# Minibinder recognition of a split barrel general stress protein

The target is a general stress protein FMN-binding split barrel domain-containing protein from Bacillota, possibly represented by one domain.

Target sequence: MSEHLTTDPEAIETVRELIKDIDTAMLTTISGERLVSRPMKTQEIEFDGDLWFLTKKDTSKYEDILQDPRVNVSYAGKSYVSISGTAEFVDDPARKKEMLNKIIEKILDTSPDDPNLLLIKIHTETAEYWESGSAIKMVTHLLKKAVGKTSDPKSEPGLNEKVDLSHAPKS

Starting binder: SLSVKVNMGGLSFYADEYDFSKPEDRERFKADVRRKLSRWVESLSKEEKEFYEKNFDELAYDLMNIYIGVLKRIGYKNAEKKLNQ

This is the structural model for those sequences.
């Protein structure tokens, strides 16, 4: 019932944009002494601080979450984001209906009224964004520079331009 | 509540952890950088370690700017509190 557990709208807005349009995520659950992951179809619902997934009751992730609700959801697409939190199953028929579309109904062989169709709600706790592109090159160049290794000019084309913009000003 | 971390080149920081208008937060960021780099620094030659210690303040300042830049790129408006030069 409760869906308003976070009060940090900037964090929520940031994560929403990072994971937007990534259509598959890897859900990791605890299965006894092991961690197990599987792909999950992401939903068209905007991220509001909770992640929502549909699943069938007769899956291993159902049993895993019942025994230990700690989970991770990993996104790899336009952004690389790792989200940790806790999962629960929720009875919310309106949200089930909102999340279903023709493609999902076919994949799951289900309908909004299927009693074996479950909602997974994940209370997100930490999202780690993995920066790629020019910032990685900049950090690598700065570390090399800091230890006296002048980078090969051919291997630093973008970093030198960024460093010029970010250098401490001359006073 | 939701905490956001940014990982830039293997260095990971919380998005709302520092206010760089405050000298104590700049010093805390520098200390955190030293701690995060300590294993890498242990792998360096003697000459490299000496150069690193000599240039550490400049490295830390440049990393602050990268951190601020990453936060702005992903939509963290508070990151616009950047080092004024």
């Amino acid at each position: 019932m409760s869906e308003h557990l976070t009060t940090d709208p900037e964090a929520i807005e940031t994560v929403r944009e990072l994971i937007k349009d990534i259509d598959t995520a890897m859900l990791t659950t605890i299965s006894g002494e092991r961690l197990v992951s599987r792909p999950m179809k992401t939903q068209e619902i905007e991220f509001d601080g909770d992640l929502w997934f549909l699943t069938k009751k007769d899956t291993s992730k159902y049993e895993d979450i019942l025994q230990d609700p700690r989970v991770n959801v990993s996104y790899a697409g336009k952004s690389y984001v790792s989200i940790s939190g806790t999962a629960e199953f929720v009875d919310d028929p309106a949200r089930k209906k909102e999340m279903l579309n023709k493609i999902i109904e076919k994949i799951l062989d289900t309908s909004p009224d299927d009693p074996n169709l479950l909602l997974i709600k994940i209370h997100t706790e930490t999202a780690e964004y993995w920066e790629s592109g020019s910032a990685i090159k900049m950090v690598t160049h700065l570390l090399k520079k800091a230890v006296g290794k002048t980078s090969d000019p051919k291997s630093e084309p973008g970093l030198n331009e960024k460093v010029d913009l970010s250098h401490a000003p001359k006073s | 509540s939701l905490s956001v971390k940014v990982n830039m080149g293997g260095l990971s920081f919380y998005a709302d952890e520092y206010d760089f208008s405050k000298p104590e937060d700049r010093e805390r960021f520098k200390a955190d950088v030293r701690r995060k780099l300590s294993r890498w620094v242990e792998s360096l030659s003697k000459e490299e370690k000496e150069f690193y210690e000599k240039n550490f303040d400049e490295l830390a300042y440049d990393l602050m700017n990268i951190y601020i830049g990453v936060l702005k790129r992903i939509g963290y408006k508070n990151a616009e509190k950047k080092l004024n030069q």

All structures and binding changes described here are computed predictions, not measurements.

## The paired strand and the helical face

Round 1 makes the binder edits K5Q and L37A, and the variant ranks worse than the start. In the binder's first strand, Q5 keeps the lysine's contacts, including backbone hydrogen bonds to target A127 and Y129. In its first helix, A37 no longer reaches target L143, and the binder shifts position. Lost hydrophobic packing is a plausible cause, although neither edit is tested alone. The start remains the parent sequence, the design on which the next edits are made.

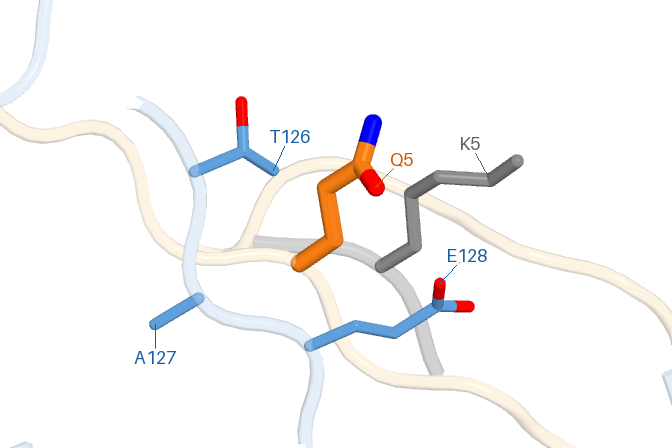
K5Q beside target T126, A127 and E128, with the old side chain gray, the new one orange and target residues blue. Each close-up shows one of several predicted models, with close polar atoms joined by dashes; only those that persist from model to model count as bonds in the text.

Round 2 combines S12E with I66A and is predicted to be deleterious. In the binder's second strand, S12 hydrogen-bonds to target E128, whereas E12 brings a like charge close to it. In the second helix, A66 gives up the isoleucine's packing against target M138, V139 and L142. Repulsion, lost packing or both could be responsible, and neither edit is kept.

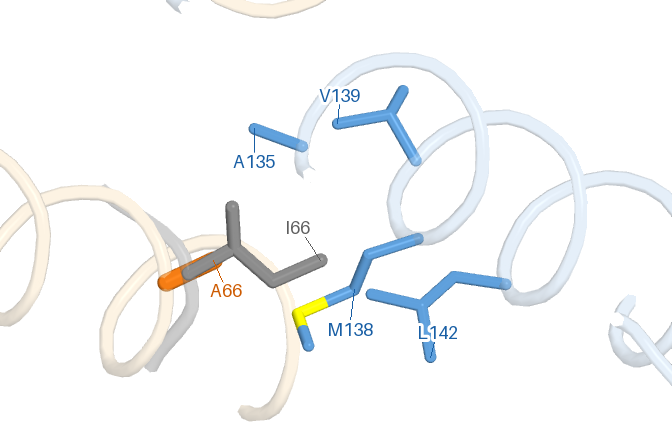
I66A with target A135, M138, V139 and L142.

In round 3, L44I is predicted to be neutral. The leucine, in a binder loop, rests against target V147, while the isoleucine only grazes it. A close fit here appears to matter little, and the parent sequence stands.

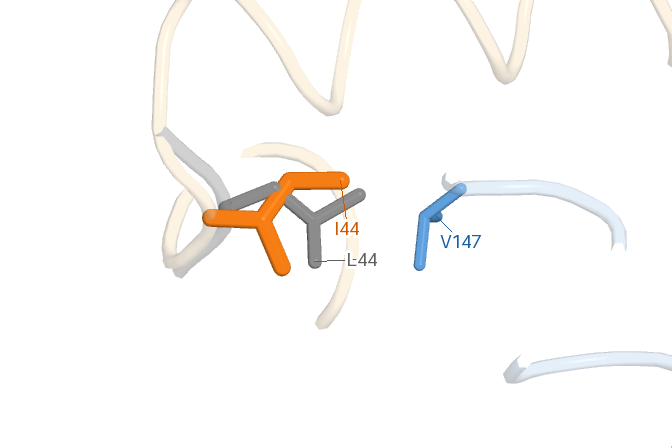
L44I near target V147, with the old binder superimposed on the new pose.

Round 4 introduces S3R and N7H, which together rank better. Both lie in the binder's first strand and preserve its backbone pairing, position 3 with target E125 and A127, and position 7 with target Y129 and E131. Like the asparagine, H7 hydrogen-bonds to target E128, and it adds a hydrogen bond to W130 and packing against Y129. Its ring may suit these aromatic neighbours, and R3 may complement the acidic target strand, though no salt bridge appears. The contributions cannot be separated, and both edits enter the parent sequence.

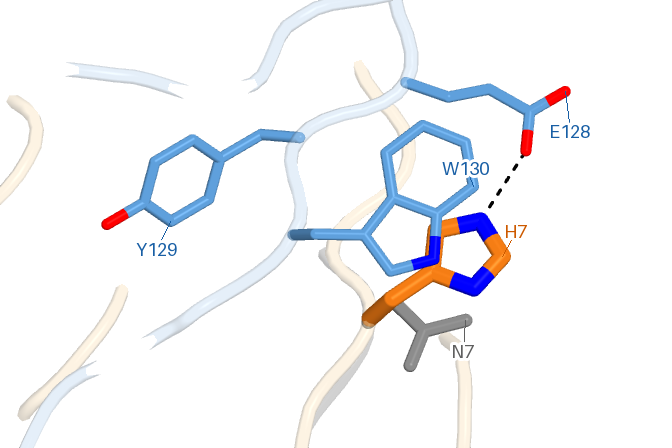
N7H alongside target E128, Y129 and W130.

Round 5, with R3T and H7N, ranks worse than the new parent sequence. Binder T3 adds hydrogen bonds to target T126 and the backbone of E125, while N7 loses the histidine's bond to target W130 and its packing on Y129. Extra hydrogen bonds evidently do not guarantee a better prediction. Either edit could carry the cost, and R3 and H7 stay.

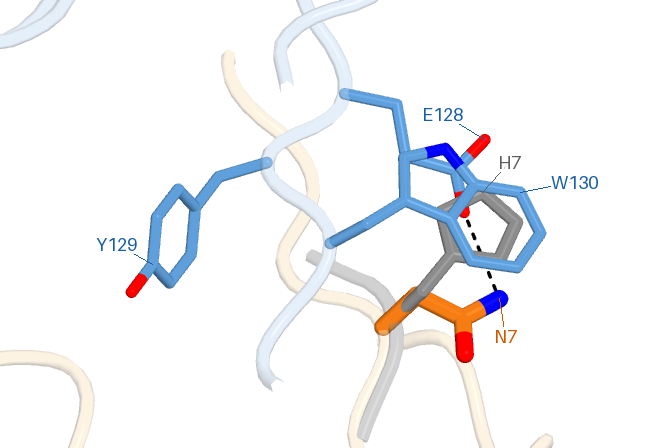
H7N alongside target E128, Y129 and W130.

Round 6 tests H7F alone, and the ranking is essentially unchanged. Binder F7 cannot make the histidine's side-chain hydrogen bonds to target E128 and W130, but it lies against both residues and keeps the backbone pairing. This suggests that a ring can serve here without those polar contacts. The parent sequence retains H7.

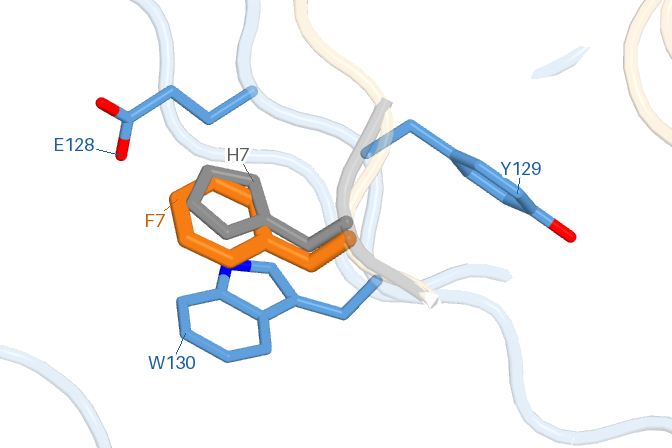
H7F with target E128, Y129 and W130.

In round 7, I66V is predicted to be beneficial and is carried forward. The isoleucine in the binder's second helix packs against target M138, V139 and L142, while valine, one carbon smaller, only brushes these residues and A135. The contacts do not explain the gain. A slightly smaller hydrophobic group may let the helices settle together more comfortably. Alanine may be too small, but S12E confounds that comparison.

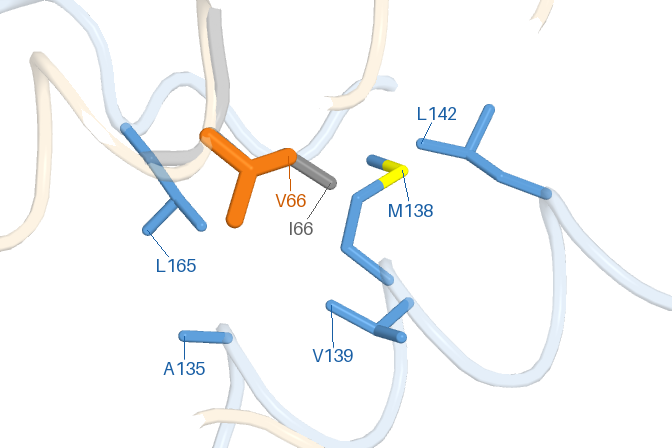
I66V among target A135, M138, V139, L142 and L165.

## The binder's amino terminus and the end of the target helix

Round 8 pairs L2N with R3Y and ranks far worse. In the parent sequence, the loop residue L2 nestles among target residues including A11, V15, F47 and T126, just ahead of R3 in the paired strand. The variant has no reliably predicted placement, so its contacts cannot be described. A polar amide would plausibly fit this largely hydrophobic pocket poorly, although R3Y may share the blame. Both edits are dropped.

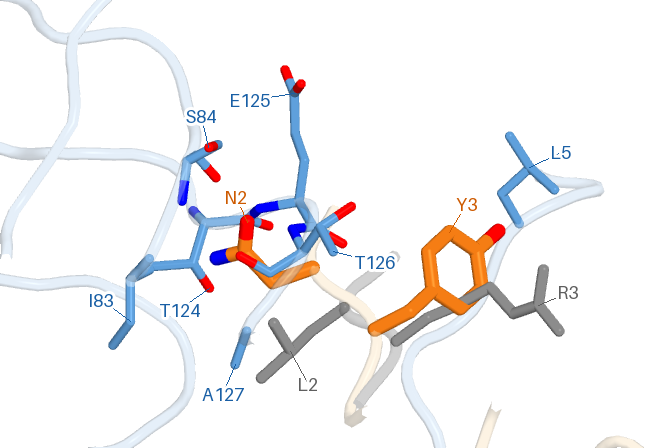
L2N and R3Y, with the variant overlaid on the earlier design's pose, near target L5, I83, S84 and T124 to A127.

Round 9 brings F51N and Y52F, and the variant ranks better. In the binder's second helix, F51 lies across target A146, V147 and G148, where a target helix ends. N51 still touches V147 and now hydrogen-bonds to its backbone. Binder F52 keeps the tyrosine's backbone bond to target A146 and adds packing on V147. Elsewhere, binder N55 gains a hydrogen bond to the backbone of target A146, and binder Y76 gains one to target D8. Helix ends expose backbone carbonyls that amide side chains can satisfy, but the gain could equally come from F52. Both edits join the parent sequence.

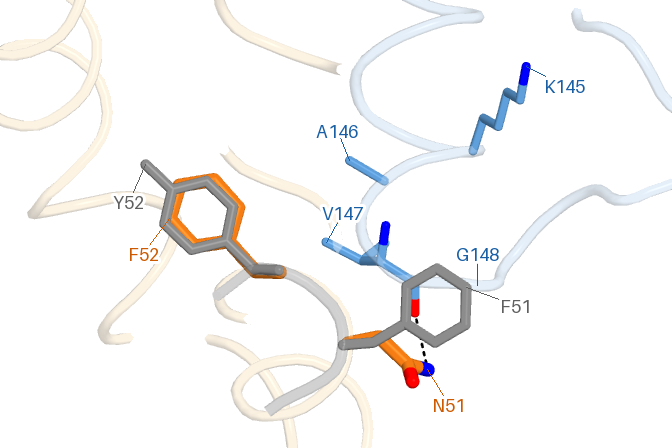
F51N and Y52F beside target K145, A146, V147 and G148.

Round 10, combining V4I and G10I, is predicted to be neutral. In the binder's first strand, I4 extends the valine's contact with target A11 to T14 and V15. In a binder loop, I10 reaches target L143, where glycine has no lasting contact. The added hydrophobic packing brings no evident benefit, and neither edit is adopted.

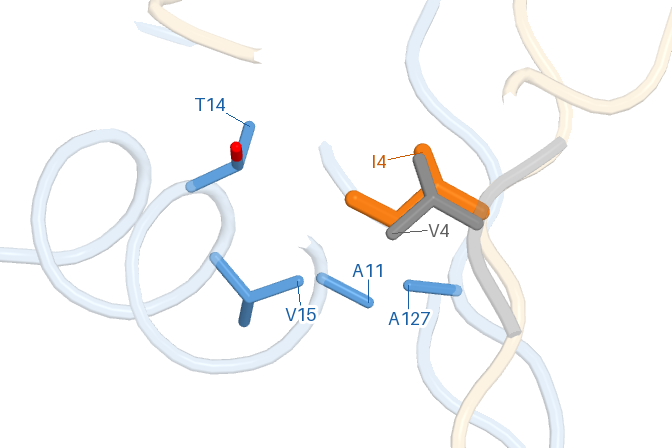
V4I with target A11, T14, V15 and A127.

## Along the target helix and around K145

In round 11, D62E ranks level with the parent sequence. Both acidic residues, on the binder's second helix, touch target L142, and the longer glutamate also forms a salt bridge with target K145. Such pairs often yield little because both charges are already well solvated, which may apply here. D62 is retained.

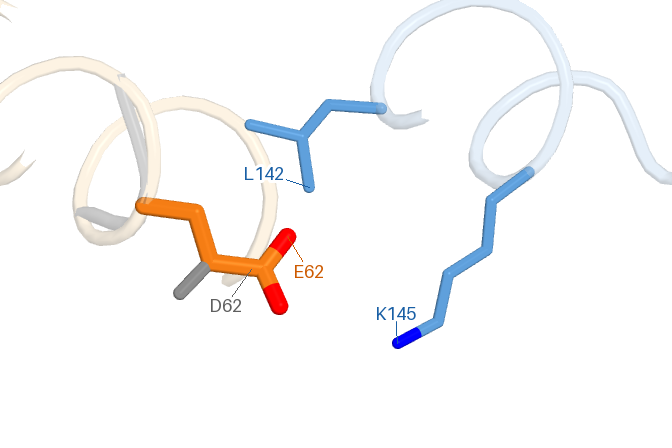
D62E next to target L142 and K145.

Round 12 makes R3L and E58F, a pair predicted to be deleterious. Binder L3 maintains the backbone bonds to target E125 and A127 but lacks the arginine's charge. On the second helix, F58 forfeits the glutamate's salt bridge with target K145 and finds no stable contact in exchange. The bond from binder Y76 to target D8 also disappears. Poorer charge complementarity at either edited site could explain the result, and the parent sequence stands.

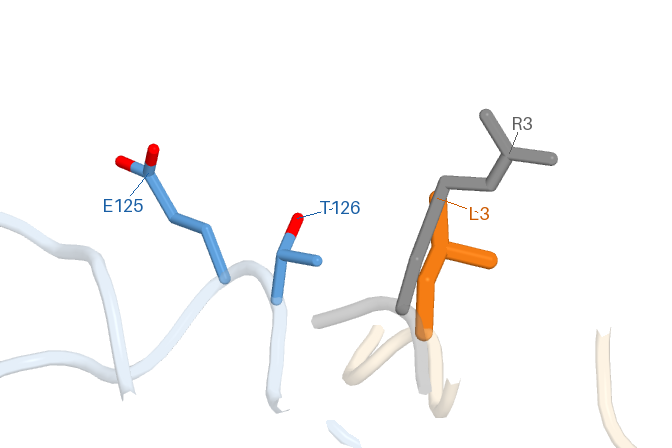
R3L beside target E125 and T126.

Round 13 tries W40E, with no appreciable change in rank. The tryptophan on the binder's first helix covers target L143 and V147, and glutamate holds on to neither. The contacts do not explain this tolerance, which suggests that even a large interface residue can be dispensable. W40 stays in the parent sequence.

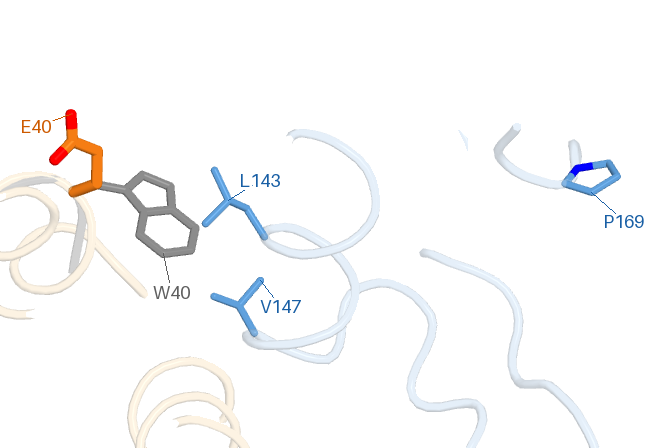
W40E with target L143, V147 and P169.

In round 14, N51Y is predicted to be neutral and is not carried forward. Binder Y51 spreads over target A146, V147 and G148, much as the original phenylalanine does, while the hydrogen bonds from binder N51 and N55 to the target backbone vanish. Aromatic packing and polar bonding thus seem comparable at this helix end. The result hints that Y52F contributes in round 9, without isolating it.

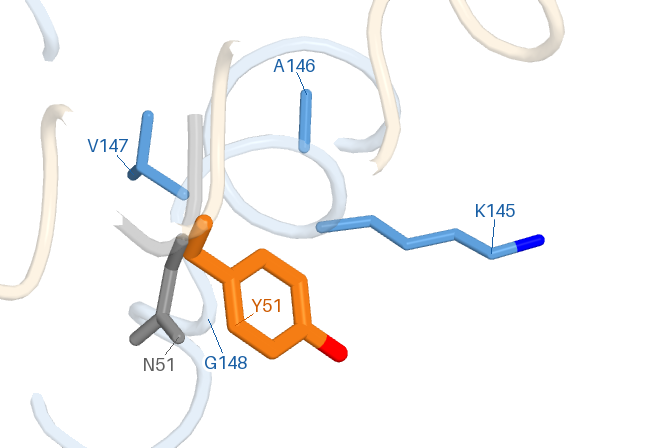
N51Y beside target K145, A146, V147 and G148.

Round 15 joins L11I to L59E and ranks worse. In the binder's second strand, I11 loses only a glancing contact with target V139. On the second helix, L59 sits against target L142, L143 and A146, whereas E59 leaves the two leucines and lies against K145 and A146. The salt bridge from binder E58 to target K145 is lost as well. Placing a charge at a hydrophobic patch seems the likelier cause, though L11I is not excluded. Neither edit is kept.

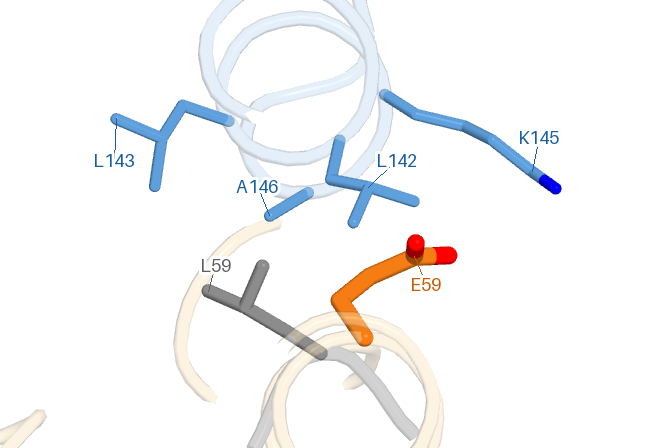
L59E with target L142, L143, K145 and A146.

## The target's amino-terminal helix

Round 16 combines V4I with N78D and ranks about the same as the parent sequence. Binder I4 again reaches target T14 and V15 in addition to A11. In the binder's third helix, N78 touches target E10, and D78 puts a like charge beside it. Small effects might cancel, but the neutral outcome of round 10 suggests that neither edit matters much. The parent sequence is unchanged.

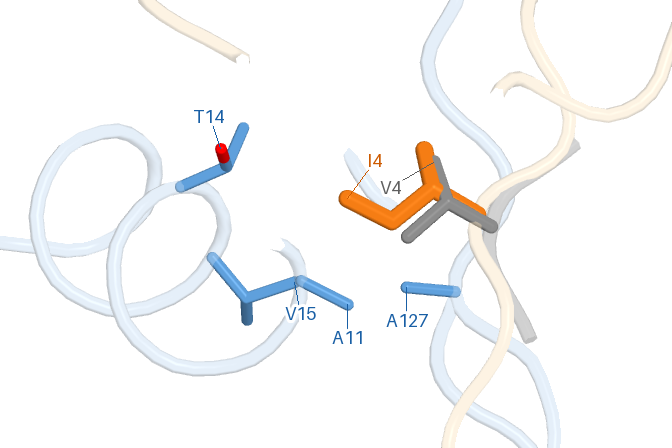
V4I near target A11, T14, V15 and A127.

## What the target asks of a binder

The best design overall is the one from round 9. It carries S3R, N7H, F51N, Y52F and I66V, ranks far better than the start, and has a confidently predicted interface.

Final binder: SLRVKVHMGGLSFYADEYDFSKPEDRERFKADVRRKLSRWVESLSKEEKENFEKNFDELAYDLMNVYIGVLKRIGYKNAEKKLNQ

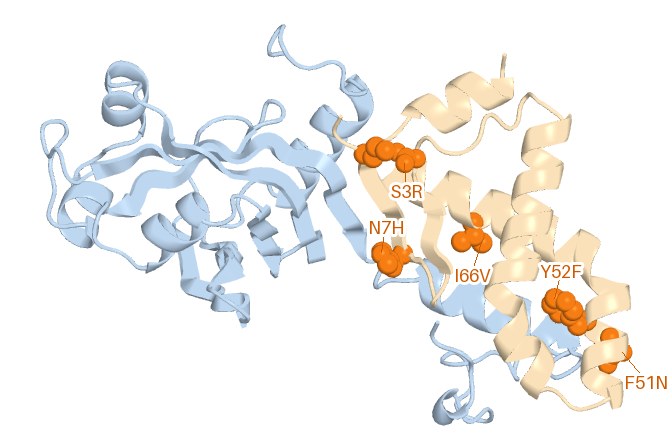
The final complex, with the target pale blue, the binder pale orange and side chains that differ from the start as orange spheres.

The predictions favor a binder strand whose positions 3, 5 and 7 pair through the backbone with target E125, A127, Y129 and E131. Just ahead of it, leucine at position 2 fills the pocket by target V15 and F47. A ring, histidine or phenylalanine, suits position 7 beside target W130. Arginine is the best-supported choice at position 3, although it is never edited alone.

Against the target helix from A135 to V147, the predictions favor a hydrophobic binder face built from L37, F52, L59 and the untested L63, with valine preferred to isoleucine at position 66. At its edge, binder E58 pairs with target K145, and position 51 accepts either asparagine or tyrosine. Binder positions 4, 40, 44 and 62 tolerate the edits tried without gaining from them.

The predictions argue against polar residues at binder positions 2 and 59, alanine at 37 or 66, an acid at 12 facing target E128, and removal of the acid at 58. Each of these cautions rests on a paired edit and so remains an inference.